Side-chain replacements in a minibinder against a transthyretin-like domain

The target was a transthyretin/hydroxyisourate hydrolase domain-containing protein from Alphaproteobacteria. The site lay across several of its strands and the neighbouring loops, and the binder was a 72-residue minibinder. All structures and binding effects here were predicted from computer models, and none was measured.

Target sequence: MAVVSSHTLNGVDGTHAGGIAVSLRNLNTGETLFDTAMDDGGRLVQDIAEDLIDPAAKYELVFGTGAYWQARDITRSGAQIMDEVVVRFAMPNAAARYHIPVILSPNSYSIWWSGE

Starting binder: SIRFDVIVDGIRIHPRDPRVLEEPDEFSNDPVIFAPGTFEERGKTRRVNVFFIYNVKRRRLKAIVVVLLPGQ

Predicted starting complex, target first:
């Protein structure tokens, strides 16, 4: 059993960024492992059976951030062109925990893996 | 209640009133502390948001993320 988890944080006001669409896709097969939303506290926890994870594959975790910013009344100096935040990564241990939090702003983001 | 300055590219940032946004748990080793802050630029006080990312197992800072706010 692998666990993919995340926490979306609002870089503009220092709050939890809830309700953001989130999905995980195997790029080698095109298979979607989950397609859901961050909870009200901006958290995601998804258990994935080991046999659904190919240690040699590449995965994309996709956050639908455009709709989140579009719903907010914030000052910005230009067009909102970032509709998604995407991290491409590997899961070489199909039984590991992968916590990938992100700090989001309308025109930038910071994302990291919480392991080692 | 600890107060300290952060220096980024020669700019001195004054974070204040830190609060915890992410506690360590079985899925995260990286607590996140948020503190709004200020810096001085050409005689004006500017606002920023500072995020401290810690590695709790190693008891040390992993990263600092500074987000500049528009206006002022």
């Amino acid at each position: 059993m692998a666990v993919v988890s995340s926490h979306t944080l609002n870089g503009v006001d220092g709050t939890h960024a809830g309700g953001i669409a989130v999905s995980l896709r195997n790029l080698n097969t095109g298979e979607t492992l989950f397609d859901t939303a961050m909870d009200d506290g901006g958290r995601l926890v998804q258990d994935i059976a080991e046999d659904l994870i190919d240690p040699a594959a590449k995965y994309e975790l996709v956050f639908g951030t455009g709709a989140y910013w579009q719903a907010r009344d914030i000052t910005r100096s230009g067009a909102q062109i970032m509709d998604e935040v995407v991290v491409r990564f590997a899961m070489p241990n199909a039984a590991a925990r992968y916590h990938i939090p992100v700090i989001l702003s309308p025109n930038s983001y910071s994302i990291w893996w919480s392991g080692e | 209640s600890i107060r300290f300055d952060v220096i980024v590219d020669g700019i001195r940032i004054h974070p204040r009133d830190p609060r915890v946004l992410e506690e360590p748990d079985e899925f995260s080793n990286d607590p996140v502390i948020f503190a709004p802050g200020t810096f001085e630029e050409r005689g004006k006080t500017r606002r920023v948001n500072v995020f401290f990312i810690y590695n709790v197992k190693r008891r040390r800072l992993k990263a600092i993320v500074v987000v500049l706010l528009p206006g002022q």

Each mutant was compared with the parent sequence, meaning the best design up to that point. Replacements are always in the binder.

The first mutant combined E to Y at position 22, D to T at 30 and N to T at 49, all in strands. E22 had hydrogen-bonded to target H7 and H99, D30 to target W112 and S114, and N49 to the target backbone at G11 and V12. Were these adopted, the models indicated, the target would be held about equally tightly. Y22 only packed on H7, while T30 kept the bond to W112 and T49 the bond to G11. The lost hydrogen bonds were apparently dispensable or compensated, and the parent stayed.

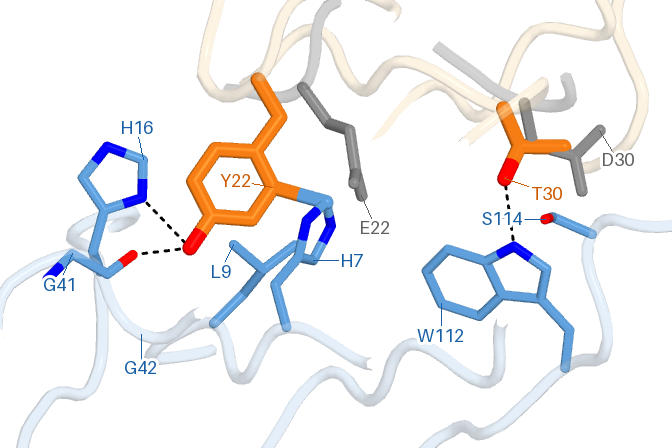
E to Y at 22 and D to T at 30 near target H7, W112 and S114, with old side chains gray, new ones orange and target residues blue. Throughout, dashed lines are the polar contacts of just the one model drawn; the discussion ignores those that don't recur across predictions.

Next came F to Y at position 27, F to Y at 51 and V to A at 67. F27, in a loop, had packed on target V3, V45 and R97, F51 on target G11, G14 and I103, and V67 had grazed target G11 and S105. When these entered the parent sequence, predicted binding declined sharply. The mutant could not be placed reliably on the target, leaving no contacts to explain the drop.

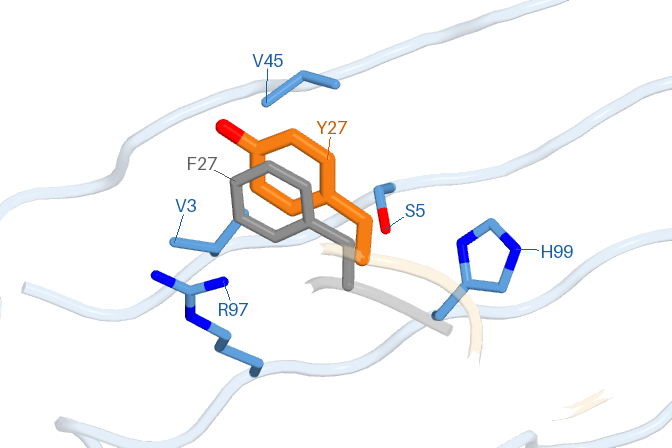
F to Y at 27, with target V3, V45, R97 and H99.

Another mutant paired P to L at position 15, a strand position without steady target contact, with F to Y at 27 on the target's V3, V45 and R97 patch. The pair strengthened predicted binding and became the parent sequence. Y27 kept the packing and added a backbone hydrogen bond to target H99. L15 stayed off the interface, though removing proline may have helped its strand. Neither could be credited alone, but tyrosine was evidently acceptable at 27, pointing to 51 or 67 for the previous result.

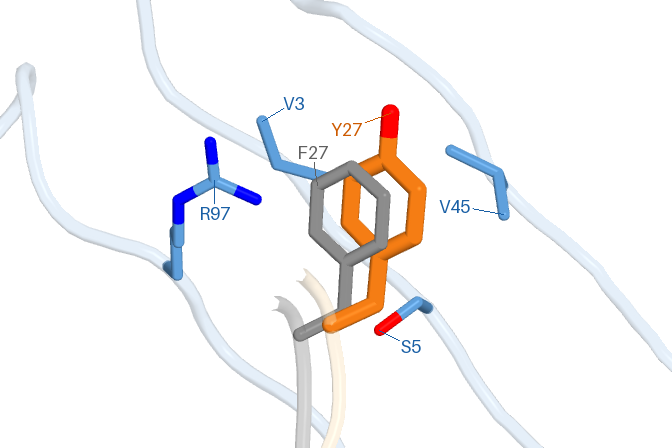
F to Y at 27, with target V3, V45 and R97.

L to H at position 21 was then tried with N to T at 49 and V to Q at 67. L21, in a strand, had packed on target L9, G14 and H16, while N49 and V67 met the target around G11. Set against the parent, this mutant was far inferior in predicted binding. H21 lost G14, T49 bonded only to G11, and Q67 hydrogen-bonded to target S105. Since T49 had been tolerated earlier, the likelier cause was added polarity at 21 or 67.

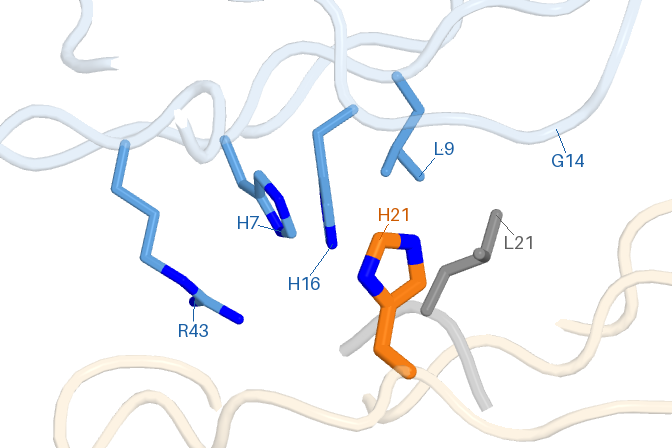
L to H at 21, with target L9, G14 and H16.

The following mutant carried E to D at position 26, S to E at 28 and K to R at 62. E26 had bonded through its backbone to target R97, S28 had packed on target H99, and K62 had bonded to the backbone of target W113. All told, it was predicted to bind about as well as the parent, which was retained. D26 kept the bond, as expected for a backbone interaction. E28 and R62 only brushed the target, but binder N29 moved onto H99, perhaps compensating.

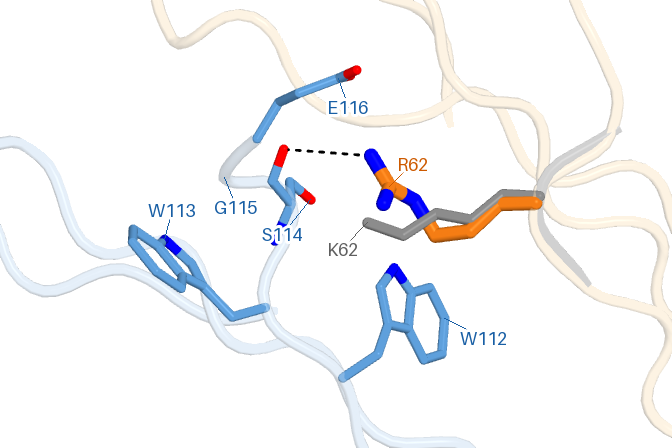
K to R at 62, with target W112, W113, S114 and E116.

Y to F at position 27 came with N to Y at 49 and F to L at 51. Y27 had covered the target's V3 patch, N49 had bonded to its G11 and V12 backbone, and F51 had packed on its G11 and I103. With these adopted, the target would be held far more weakly by prediction. No trustworthy bound arrangement emerged. F27 merely restored the starting residue, so I suspected crowding by Y49 or loss of the flat ring at 51.

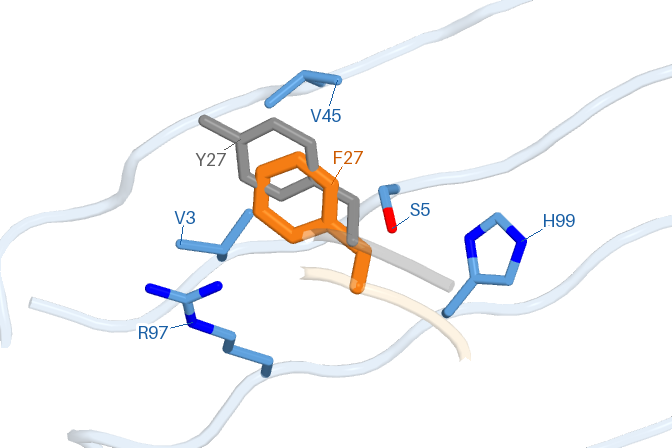
Y to F at 27, with target V3, V45, R97 and H99.

Y to F at position 27 was also combined with E to M at 22 and F to Q at 34. Y27 had its usual patch, E22 had paired with target H7, H99 and R43, and strand residue F34 had lain on target G14. When these were introduced, predicted binding held steady, and the parent stayed. M22 packed on target H7 and P101, F27 kept the patch, and Q34 still covered G14. Nonpolar packing at 22 seemed able to stand in for hydrogen bonds and a salt bridge.

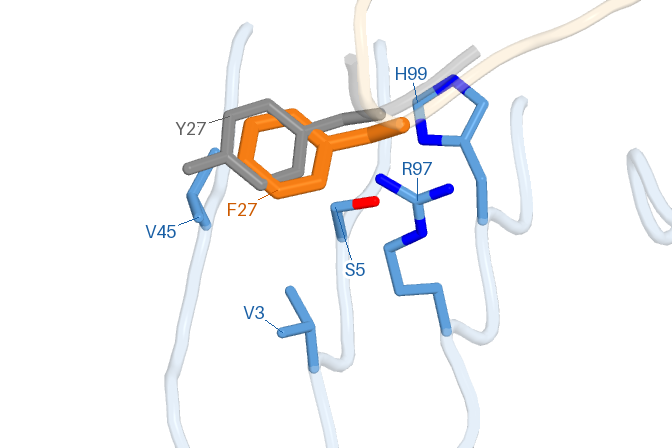
Y to F at 27, with target V3, S5, V45 and R97.

The next set was E to A at position 22, Y to I at 27 and V to E at 32. Besides the E22 and Y27 contacts just described, this involved strand residue V32, which had packed on target L9 and W112. Together they greatly weakened modelled binding. A22 hardly reached the target, I27 kept only V45, and E32 hydrogen-bonded to target H7 instead of covering L9 and W112. Smaller side chains and a charge beside hydrophobic surface could each have contributed.

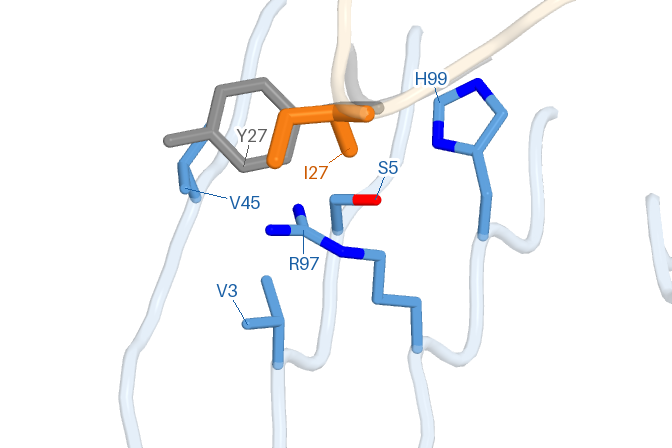
Y to I at 27, with target V3, V45 and R97.

E to I at position 22 was paired with V to S at 67. E22 had engaged target H7, H99 and R43, and V67 had lightly touched target G11 and S105. Compared with the parent, predicted binding was inferior. I22 packed on target H7 and L9, and S67 bonded to S105, while binder V32 lost L9 and binder L69 lost target V12. Branched isoleucine may have disturbed neighbouring packing, or serine may have suited 67 poorly.

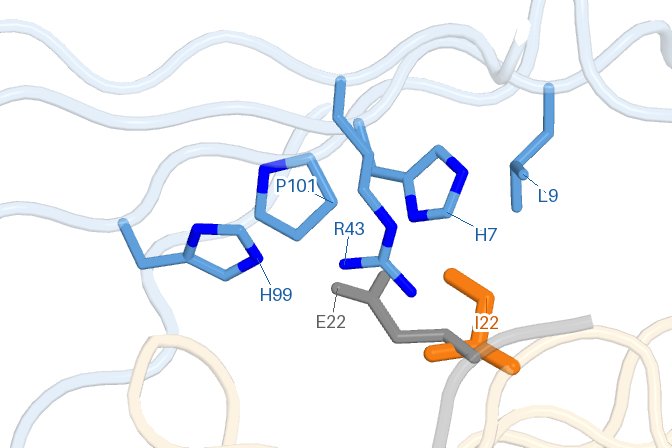
E to I at 22, with target H7, L9, R43 and H99.

R to F at position 19 then accompanied Y to F at 27. R19, in a strand, had hydrogen-bonded to the target backbone at D13 and G14, and Y27 had covered the V3 patch. Overall, the mutant was predicted to bind more weakly. F19 only skimmed G14, and F27 packed on V3 and V45 without R97. A phenyl ring cannot donate arginine's hydrogen bonds to backbone carbonyls, which plausibly explained the decline.

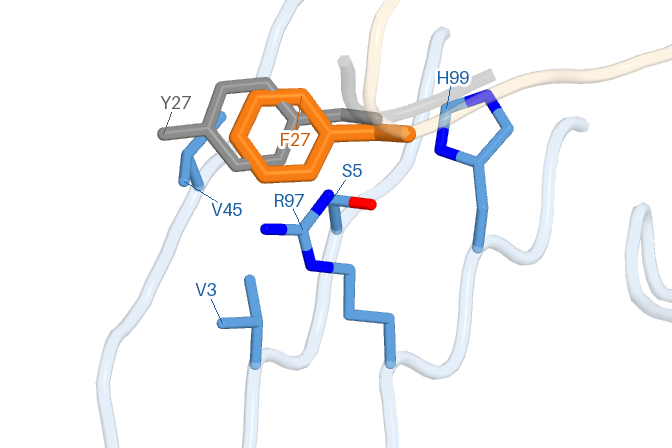
Y to F at 27, with target V3, V45 and R97.

E to M at position 22 and Y to F at 27, again replacing the residues on target H7 and the V3 patch, were tried with P to I at 31, a strand position without steady target contact. Should these be adopted, the prediction ran, the target would be held more tightly, so this became the parent sequence. M22 packed on target H7 and P101, F27 added packing on target H99, and binder L21 gained contacts with target T15 and H16. I31 stayed off the interface. The earlier mutant with M22 and F27 had been neutral, so the difference lay in I31, in keeping F34, or both. Isoleucine generally suits a strand better than proline does.

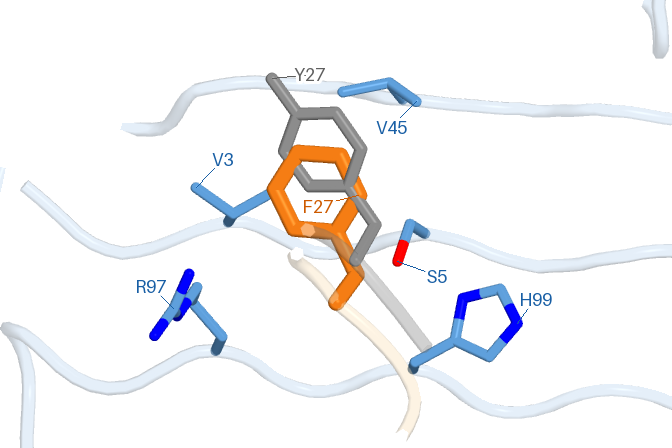
Y to F at 27, with target V3, V45, R97 and H99.

Then came D to T at position 25, A to K at 63 and L to P at 69. Loop residue D25 had formed a salt bridge with target R43, A63 had no steady contact, and loop residue L69 had packed on target V12. With these introduced, predicted binding improved, and the mutant was carried forward as parent. T25 lost the bridge, K63 grazed target S110 and P69 grazed V12, while binder V67 and P70 settled onto target G11 and V12. Proline may have stiffened that loop helpfully, but the contacts did not clearly explain the gain.

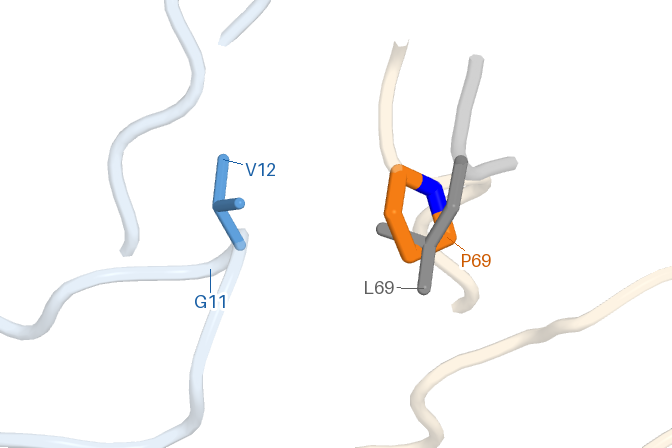
L to P at 69, with target G11 and V12.

F to V at position 27 was combined with D to N at 30 and K to D at 62. F27 had covered target V3, V45 and R97, D30 had met target W112 and S114, and K62 had brushed the same stretch. This set weakened predicted binding. V27 lost V45, N30 bonded to W112 and S114, and D62 hardly touched S114. Binder R58 also lost its salt bridge with target E116. Reduced coverage at 27 and an acid near E116 were both plausible causes.

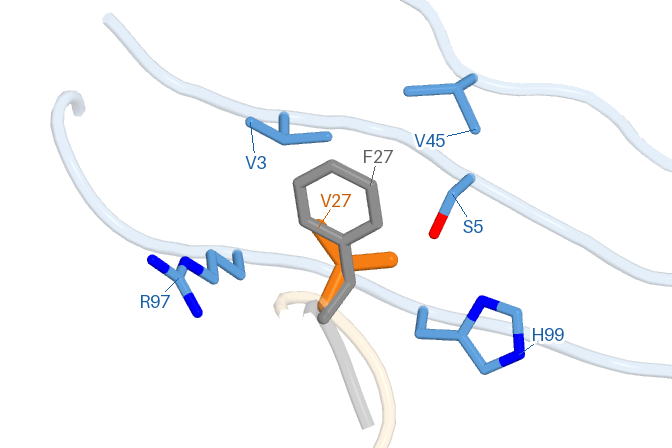
F to V at 27, with target V3, V45 and R97.

I to Q at position 53 went with P to Q at 69. I53, in a strand, had packed on target W112, and P69 had just reached target V12. Against the parent, this mutant's computed binding was inferior. Q53 still met W112, but Q69 made no steady contact and binder V67 left target G11. An amide was probably a poorer partner for the indole ring, and the loop may have loosened.

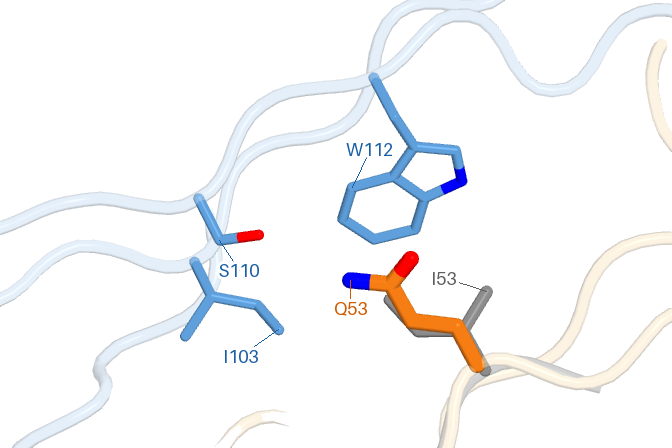
I to Q at 53, with target I103, S110 and W112.

Another mutant had L to E at position 21, E to L at 26 and F to V at 34. L21 had packed on target L9, G14, T15 and H16, E26 had its backbone bond to target R97, and F34 had covered G14. Taken together, it was predicted to bind far more weakly. L26 and V34 preserved those contacts, whereas E21 retained only T15. That suggested the main cost was a charge where leucine had covered nonpolar surface.

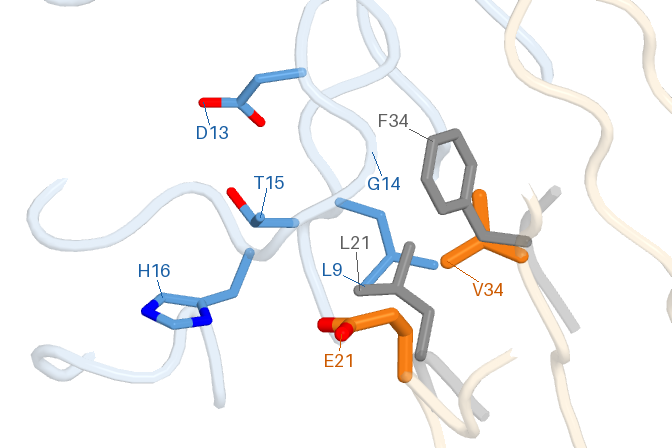
L to E at 21 and F to V at 34, with target L9, G14, T15 and H16.

L to N at position 21 was paired with V to N at 65. L21 had spanned target L9 and G14 to H16, and strand residue V65 had packed on target I103 and S110. Were these adopted, the target would be held much more weakly in the models. N21 still touched L9 and bonded to the G14 backbone, and N65 touched I103 and bonded to S110. The new hydrogen bonds apparently did not repay the cost of burying amides in place of hydrophobic groups.

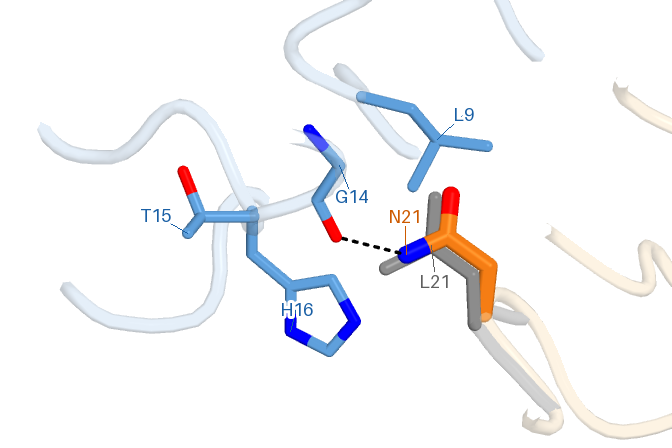
L to N at 21, with target L9, G14, T15 and H16.

R to A at position 19, M to S at 22 and F to I at 27 followed. R19 had bonded to the target's G14 backbone, M22 had packed on its H7 and P101, and F27 had covered its V3 patch. When these went in, predicted binding declined. A19 lost steady contact, S22 only grazed target H7 and R43, and I27 kept just R97. Every side chain had shrunk, so lost reach was the likely reason.

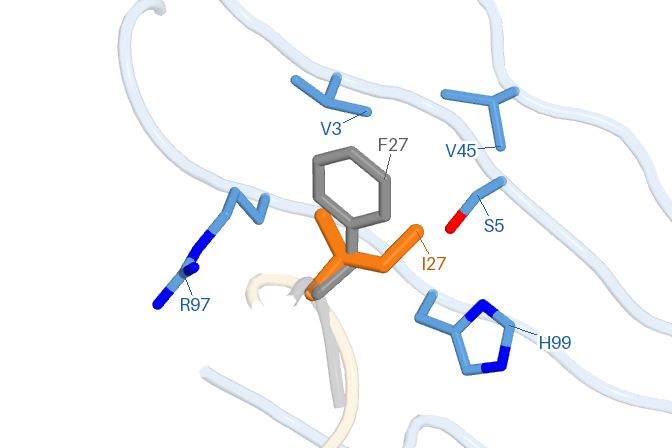
F to I at 27, with target V3, V45 and R97.

F to T at position 27 was tried with D to Y at 30 and N to S at 55. F27 had packed on target V3, V45 and R97, D30 had bonded to target W112, and N55 had brushed target E116. The combination greatly weakened predicted binding. T27 touched V3 and bonded to target S5, Y30 packed on W112 and S114 without a hydrogen bond, and S55 lost contact. Threonine was probably too small for the patch, although Y30 may have shared the cost.

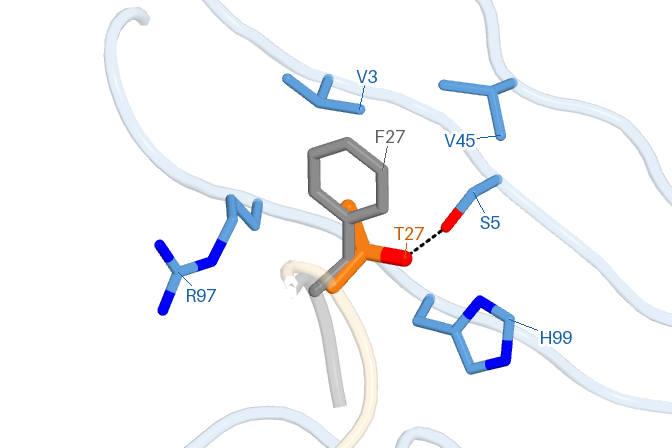
F to T at 27, with target V3, S5, V45 and R97.

The best design overall carried P to L at 15, E to M at 22, D to T at 25, P to I at 31, A to K at 63 and L to P at 69, with position 27 back at F. Its interface was modelled with confidence, and its predicted binding was far better than the starting binder's.

Final binder: SIRFDVIVDGIRIHLRDPRVLMEPTEFSNDIVIFAPGTFEERGKTRRVNVFFIYNVKRRRLKKIVVVLPPGQ

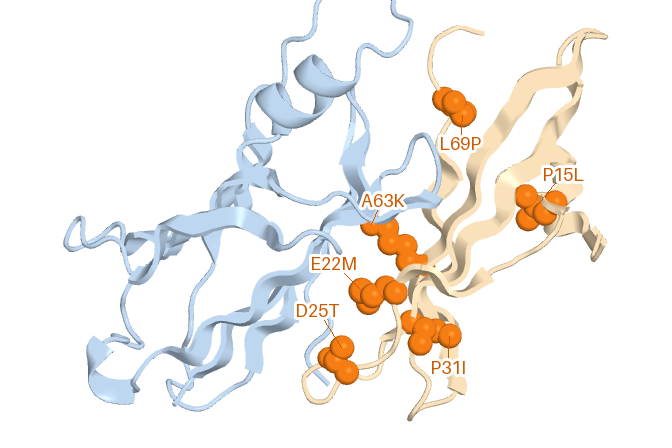
The final complex, with the target pale blue, the binder pale orange and side chains differing from the start as orange spheres.

Since replacements came in groups, the preferences at single positions remain inferences. The predictions favored leucine at binder position 21, over target L9 and G14 to H16, and an aromatic ring at 27, over target V3, V45 and R97. They also favored keeping hydrophobic V32, F51, I53, V65 and V67 against the target surface formed by L9, G11, I103 and W112. Methionine suited 22, beside target H7 and P101. Polar groups belonged where they had partners: R19 and N49 at the target's G11 to G14 backbone, a small hydrogen-bonding residue at 30 for its W112, and R58 for its E116. Removing the strand prolines at 15 and 31 and placing one in the loop at 69 accompanied predicted gains.

The models argued against polar or charged residues at 21, nonaromatic residues at 27, and losing arginine at 19. They also disfavored trading hydrophobic packing at 32, 65 or 67 for a new hydrogen bond, and both mutants that altered F51 lost a reliable bound arrangement.